Side-chain changes in a minibinder against a Csy4-family protein

A loop phenylalanine, next to a glutamate and near a largely nonpolar stretch of helix, marked the binding site on the target, a CRISPR-associated protein of the Csy4 family. All structures and binding outcomes described here were computed predictions, not measurements.

Target sequence: MDQYIDIRILPDPEFTSTILMGALYGKLHRALVKLQSDDIGISFPEHQRRPKSLGGVLRLHGSAAALDHLMSQDCLAGMRDHIQMTGLAPVPGNAKHRVVRRRQFKTNAERLRRRRARRHEETLEQARERIPDTVERKVDLPYVTLRSQSTGQDFCLFIEHGDLQAHPVTGRFSRYGLSPTATIPWF

Starting binder, 68 residues: PTARQRRAYDRIFDRLARIAGLDRFQRARMRRFLDALARRNPAGLSNRHVADVLRRFLRIFLDKDVPQ

This is the structural model for those sequences.
């Protein structure tokens, strides 16, 4: 992972930056699924815990070839007026490293729905009527709201930036650009 | 917005939803967005502005491109 691309959400009076970041992430996820990618990472250089936010920048990490291949999909054509992208840029030589991982909690709406469905012997559709996505707002991590392609339901993807490390750990990235173990450069 | 403005918004909505081929869930999602937009703008928005915002909604959230 020696290259990166930054994508900045631009202000808009009709669409909040939080909603636009979710749309951006969703478009990138669908492109990564189409490519069957496992070599592109995603991080949020402006993330913060208090107040919780992913910030306004999504950073793509990968090789020049991998990032060029992703961008050739033209997956962001529908929202170019809402973003500002850099070109490929080299990772600084003094970068640190960290894992950016998905976190799942007992208050995660989808996990609560599955537990309720099992406990009450009901369908997931019935459980969804009782457990709205708003239960996930109580978790103290930033997130994006995405739509599941398999169920058509909204869910929160909670994102944790792990501790800084001096050395990288190689590995595979999910179709969300996340990994429980592989690092991205942090700078 | 006035009742006349709301009827104009509804005509724009129906045209764009038909052209984009939206299913009932997609229509419901875009309808909720339009209703919220109207509430935030009590003096109303021009028909051109509403059409532009709905086209952006289609592109951003539903991956639908409807030309002007």
């Amino acid at each position: 992972m020696d290259q990166y691309i930054d994508i900045r959400i631009l202000p808009d009076p009709e669409f909040t930056s939080t909603i636009l970041m979710g749309a951006l992430y969703g478009k990138l996820h669908r492109a990564l699924v189409k490519l069957q990618s496992d070599d592109i990472g995603i991080s949020f250089p402006e993330h913060q815990r208090r107040p919780k936010s992913l910030g306004g920048v999504l950073r793509l990490h990968g090789s020049a070839a991998a990032l060029d291949h992703l961008m050739s999909q033209d997956c962001l054509a529908g929202m170019r007026d809402h973003i500002q992208m850099t070109g490929l840029a080299p990772v600084p030589g003094n970068a640190k490293h960290r894992v950016v991982r998905r976190r799942q909690f007992k208050t995660n709406a989808e996990r609560l729905r599955r537990r309720r469905a099992r406990r009450h012997e009901e369908t997931l559709e019935q459980a969804r009527e009782r457990i709205p996505d708003t239960v996930e707002r109580k978790v103290d991590l930033p997130y994006v709201t995405l739509r599941s392609q398999s169920t058509g339901q909204d869910f929160c993807l909670f994102i944790e930036h792990g501790d800084l490390q001096a050395h990288p750990v190689t590995g595979r990235f999910s179709r969300y650009g996340l990994s429980p173990t592989a690092t991205i450069p942090w700078f | 917005p006035t009742a006349r403005q709301r009827r104009a918004y509804d005509r724009i909505f129906d045209r764009l939803a038909r052209i984009a081929g939206l299913d009932r869930f997609q229509r419901a999602r875009m309808r909720r967005f339009l209703d919220a937009l109207a509430r935030r703008n009590p003096a109303g928005l021009s028909n051109r502005h509403v059409a532009d915002v709905l086209r952006r909604f289609l592109r951003i959230f539903l991956d639908k491109d409807v030309p002007q």

At the start, binder F33 in helix 2 and V53, R56, F57, I60 and F61 in helix 3 gathered around target F15. Binder R56 formed salt bridges with target D12 and E14, as did binder D63 with target K27 and R30. Below, residues belong to the binder unless marked as the target's.

(1) With R40->L and D63->S in place, the binder was predicted to fall far short of the starting design. Loop residue 63 lost both salt bridges, position 40 in helix 2 lost its light contact with target E14, and the binder docked differently. The lost charge pairs may have helped orient it.

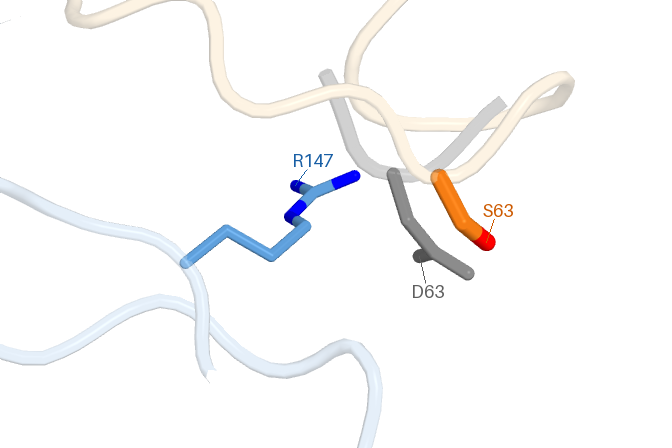
D63->S near target R147, with the old binder laid onto the new pose (old side chain gray, new orange, target residues blue). Only one of the repeated predictions is pictured each time, with dashes for its possible hydrogen bonds; the discussion ignores those that don't recur across predictions.

(2) The mutant carrying F33->L and I60->H was expected to bind far less tightly than the running best. Both original residues had rested against target F15, and I60 also reached target L20 and H82. No reliable pose emerged, possibly because a smaller leucine and a polar histidine fitted this patch poorly.

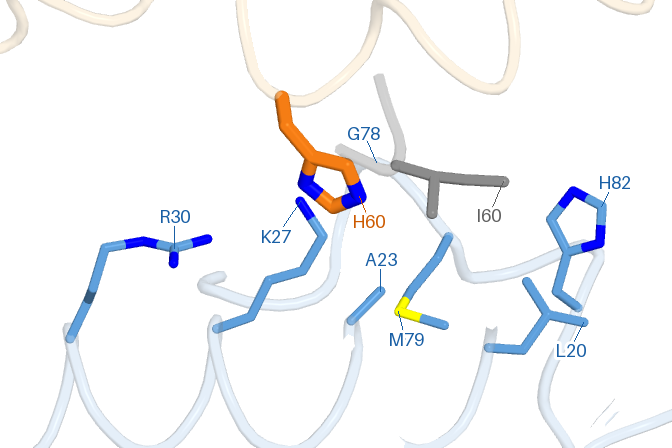
I60->H laid onto the earlier pose, among target residues including L20, K27 and H82.

(3) The mutant with R59->M and I60->V lost predicted affinity. In helix 3, M59 kept the arginine's contacts with target K27 and G78. V60 met target M79 instead of F15, L20 and H82, suggesting that valine was too short to fill the space.

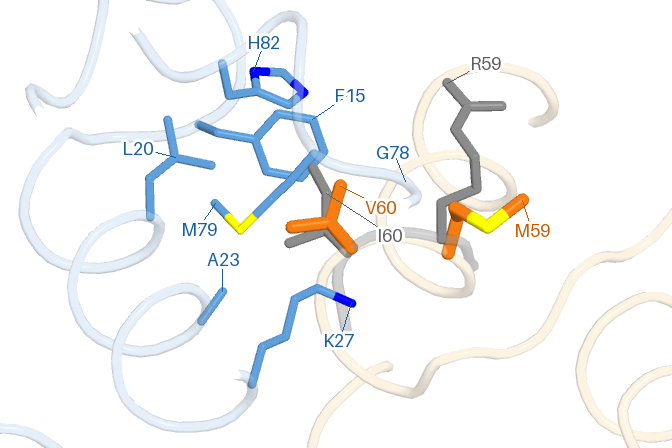
I60->V and R59->M with target F15, L20, K27, G78, M79 and H82.

(4) Relative to the starting design, R29->S with D63->G made a better predicted binder, which became the running best. Serine removed a positive charge in helix 2 near target R147, and relief of that repulsion may have outweighed the loss of D63's salt bridges. R59 also gained a salt bridge with target D81, and its hydrogen bonding moved from target K27 to G78.

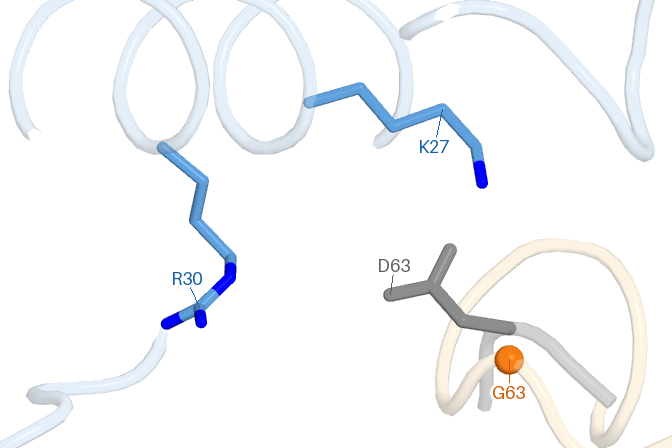
D63->G with target K27 and R30.

(5) After Q26->Y, predicted affinity stayed about the same, and the change was not kept. The glutamine in helix 2 had lain against target R147, whereas tyrosine only grazed target R30 and R147. The larger ring apparently found little useful surface.

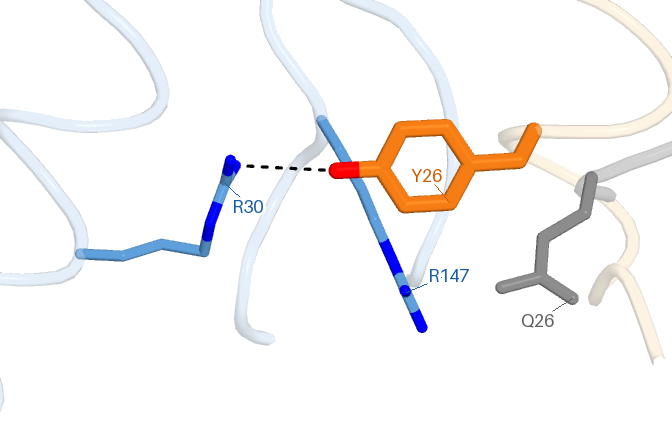
Q26->Y with target R30 and R147.

(6) What F61->L did was boost predicted binding, and it was carried forward. The ring had contacted target F15, I19 and A23, while leucine merely brushed target K27. F33 now reached target I19, so the smaller residue may have eased crowding, although the contacts alone did not explain the gain.

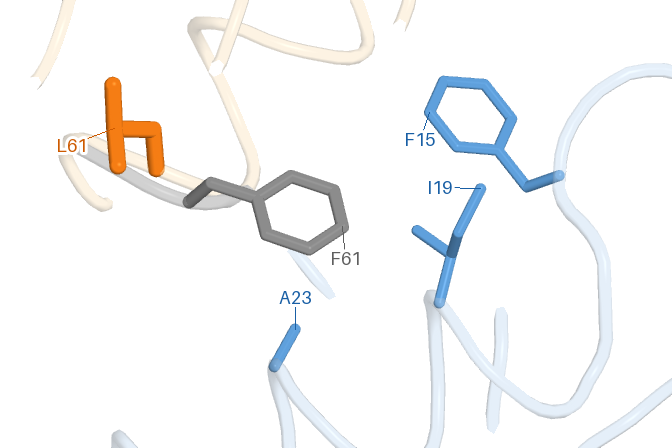
F61->L with target F15, I19 and A23.

(7) With D23->Y and R40->N in place, the modelled binder underperformed the running best. Loop position 23 lost a faint contact with target R147, and R32 now sat near that like-charged residue. Asparagine, probably too short, also dropped the hydrogen bond that R40 had made to the backbone of target E14.

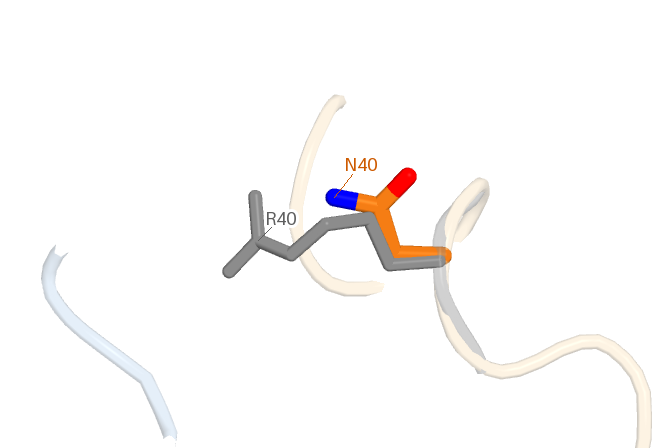
R40->N with the old binder laid onto the new pose and no target residue near enough to draw.

(8) The mutant carrying F25->R and F57->H was expected to bind much less tightly. In helix 2, F25 had covered target R147 and T151 through Q153, whereas arginine kept only target G152 and a hydrogen bond to the target T151 backbone. H57 still met target F15, but I60 no longer did. Both sites may have preferred nonpolar rings.

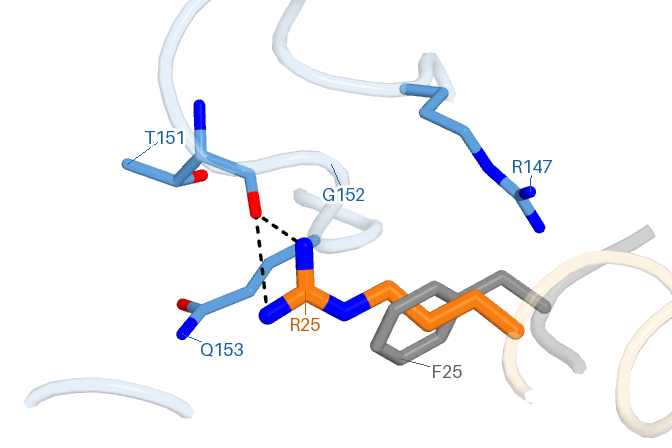
F25->R with target R147, T151, G152 and Q153.

(9) The L58->A mutant lost a great deal of predicted affinity. Neither residue made lasting contact with the target, so the interface offered no explanation. Leucine may have braced helix 3 within the binder's own fold.

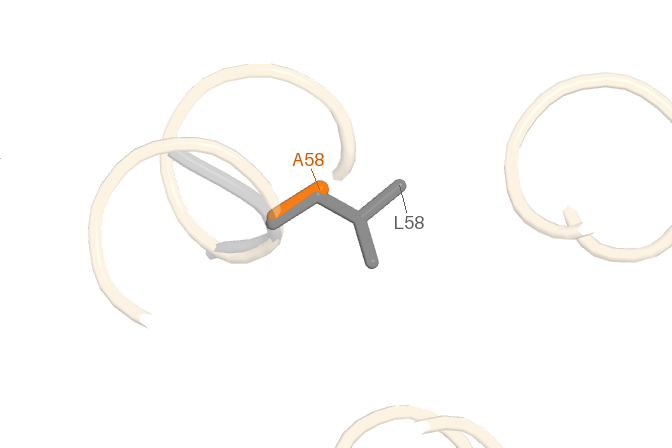
L58->A, with no target residue near enough to draw.

(10) Relative to the running best, V53->R with R59->H made a far poorer predicted binder. V53 had nestled against target E14 and F15, and arginine added salt bridges to target D12 and E14. H59 exchanged the bridge to target D81 for hydrogen bonds to target K27 and A77. The pose shifted and helix 2 lost contacts with target I19, G152 and D154, a cost the new bonds apparently did not repay.

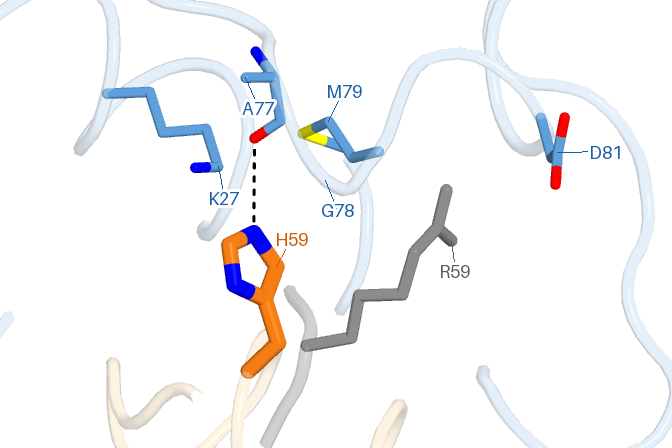
R59->H with target K27, A77, G78, M79 and D81.

(11) After R32->Q, predicted affinity decreased. The arginine in helix 2 had formed a salt bridge with target D154, and neutral glutamine found no stable partner. As the only change, it gave good reason to think that this charge pair mattered.

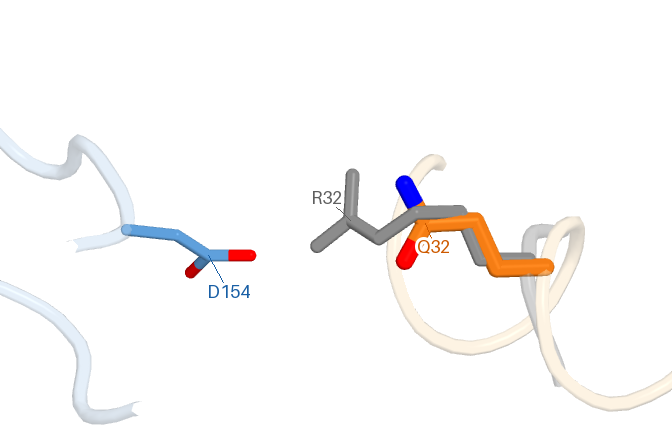
R32->Q with target D154.

(12) The effect of L62->F with G63->D was to raise predicted binding, and this mutant became the running best. Aspartate restored the salt bridges to target K27 and R30 that glycine could not make. Position 62 in helix 3 had no lasting target contact before or after, but I60 regained target L20 and L61 settled against target A23. The share of each change was unresolved.

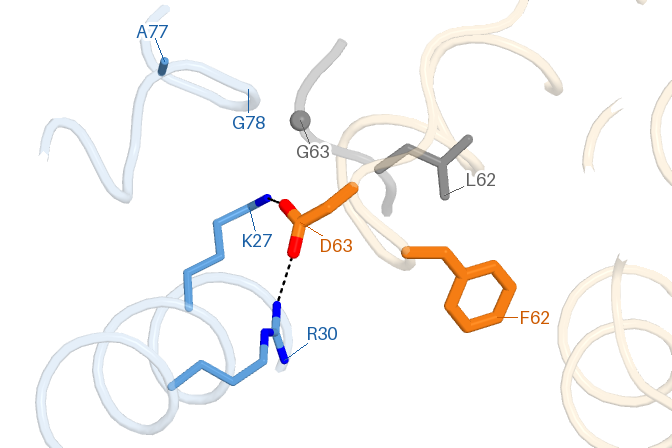
G63->D and L62->F with target K27, R30, A77 and G78.

(13) With F25->H and D63->Y in place, the binder was predicted to underperform by a wide margin. Histidine still lay against target G152 and Q153. Tyrosine leaned on target K27 and R30 but had no charge to pair with them, and I60 lost target F15 and L20. Both losses plausibly contributed.

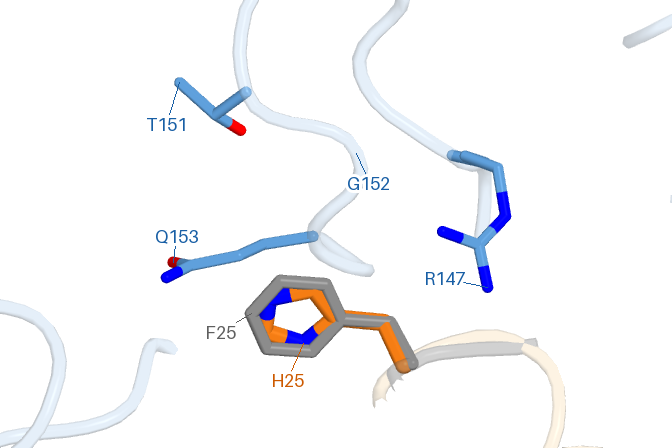
F25->H with target R147, T151, G152 and Q153.

(14) The mutant carrying R40->H and D63->W was expected to bind less tightly. Histidine lost the hydrogen bond to the target E14 backbone, and tryptophan replaced the salt bridges to target K27 and R30 with simple packing. A ring again seemed a poor substitute for an acid there.

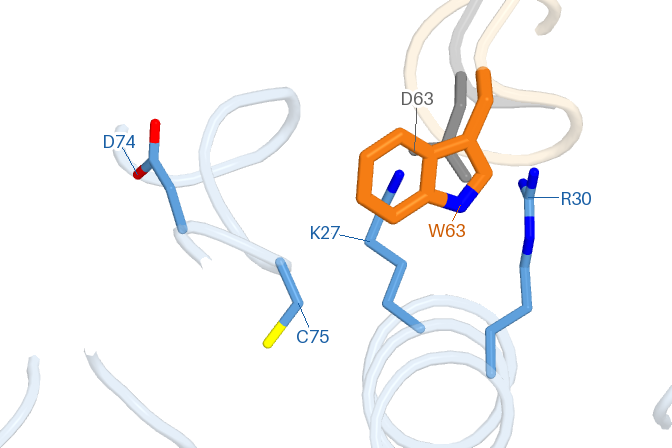
D63->W with target K27, R30, D74 and C75.

(15) The mutant with F33->I and V53->N suffered a large loss of predicted affinity. F33 had spanned target F15 and I19, but isoleucine only skimmed the former. N53 kept target E14 and let go of target F15, while H49 lost its hydrogen bond to target E14. Thinner nonpolar cover around target F15 was a likely cause.

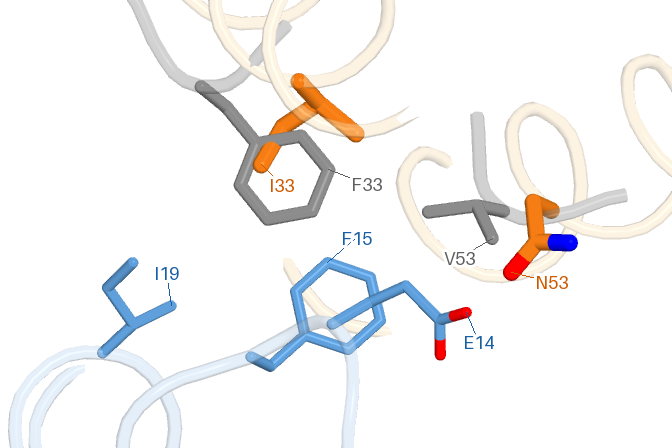
F33->I and V53->N with target E14, F15 and I19.

(16) Relative to the running best, I60->K with L61->A made a much poorer predicted binder. I60 had sat among target F15, L20, M79 and H82, and L61 against target A23. The mutant could not be placed reliably, perhaps because it brought a charge to a largely nonpolar site while removing bulk next door.

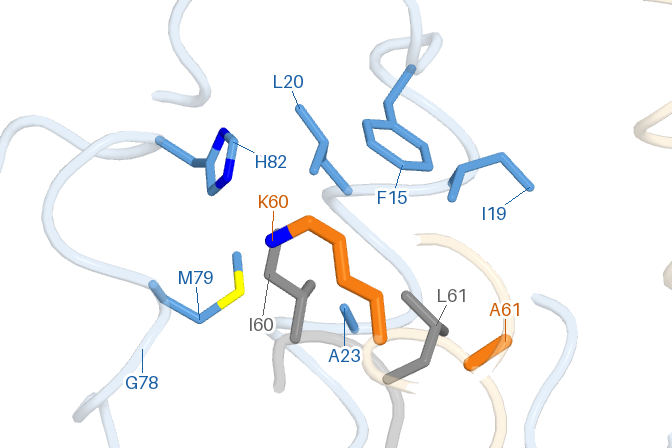
I60->K and L61->A with target F15, L20, A23, M79 and H82.

(17) After F25->I and F57->W, predicted affinity fell. Isoleucine retained target G152 and Q153, and tryptophan retained target F15. However, D23 lost a salt bridge to target R147 and Q26 lost contact with it, while F62 now reached it. The altered shapes may have disturbed the surrounding fit.

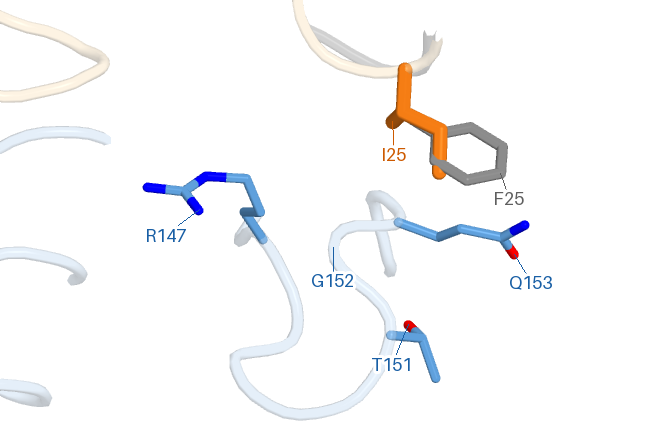
F25->I with target R147, T151, G152 and Q153.

Mutant 12 was the best design overall. It differed from the start by R29->S, F61->L and L62->F, and was predicted to bind far better, with a confidently modelled interface.

Final binder: PTARQRRAYDRIFDRLARIAGLDRFQRASMRRFLDALARRNPAGLSNRHVADVLRRFLRILFDKDVPQ

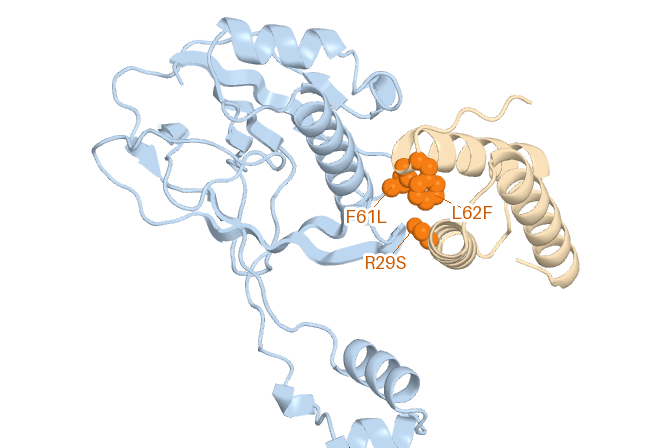
The final complex, with the target pale blue, the binder pale orange and side chains that differ from the start as orange spheres.

The predictions favored a close-fitting nonpolar cluster around target F15: phenylalanine at 33 and 57, valine at 53 and isoleucine at 60. Leucine was preferred to phenylalanine at 61, and F25 covered the target strand at G152 and Q153. Around this cluster, the favored design matched charges, pairing R32 with target D154, R56 with target D12 and E14, R59 with target D81, D23 with target R147, and D63 with target K27 and R30. R40 and H49 added hydrogen bonds to target E14.

The predictions argued against polar or smaller replacements at 33, 53, 57 and 60, a positive charge at 29, neutralizing R32, and trimming L58 despite its lack of steady target contact. Of these preferences, those at 32, 58 and 61 rested on single changes, while the others were inferred from paired changes or contacts alone.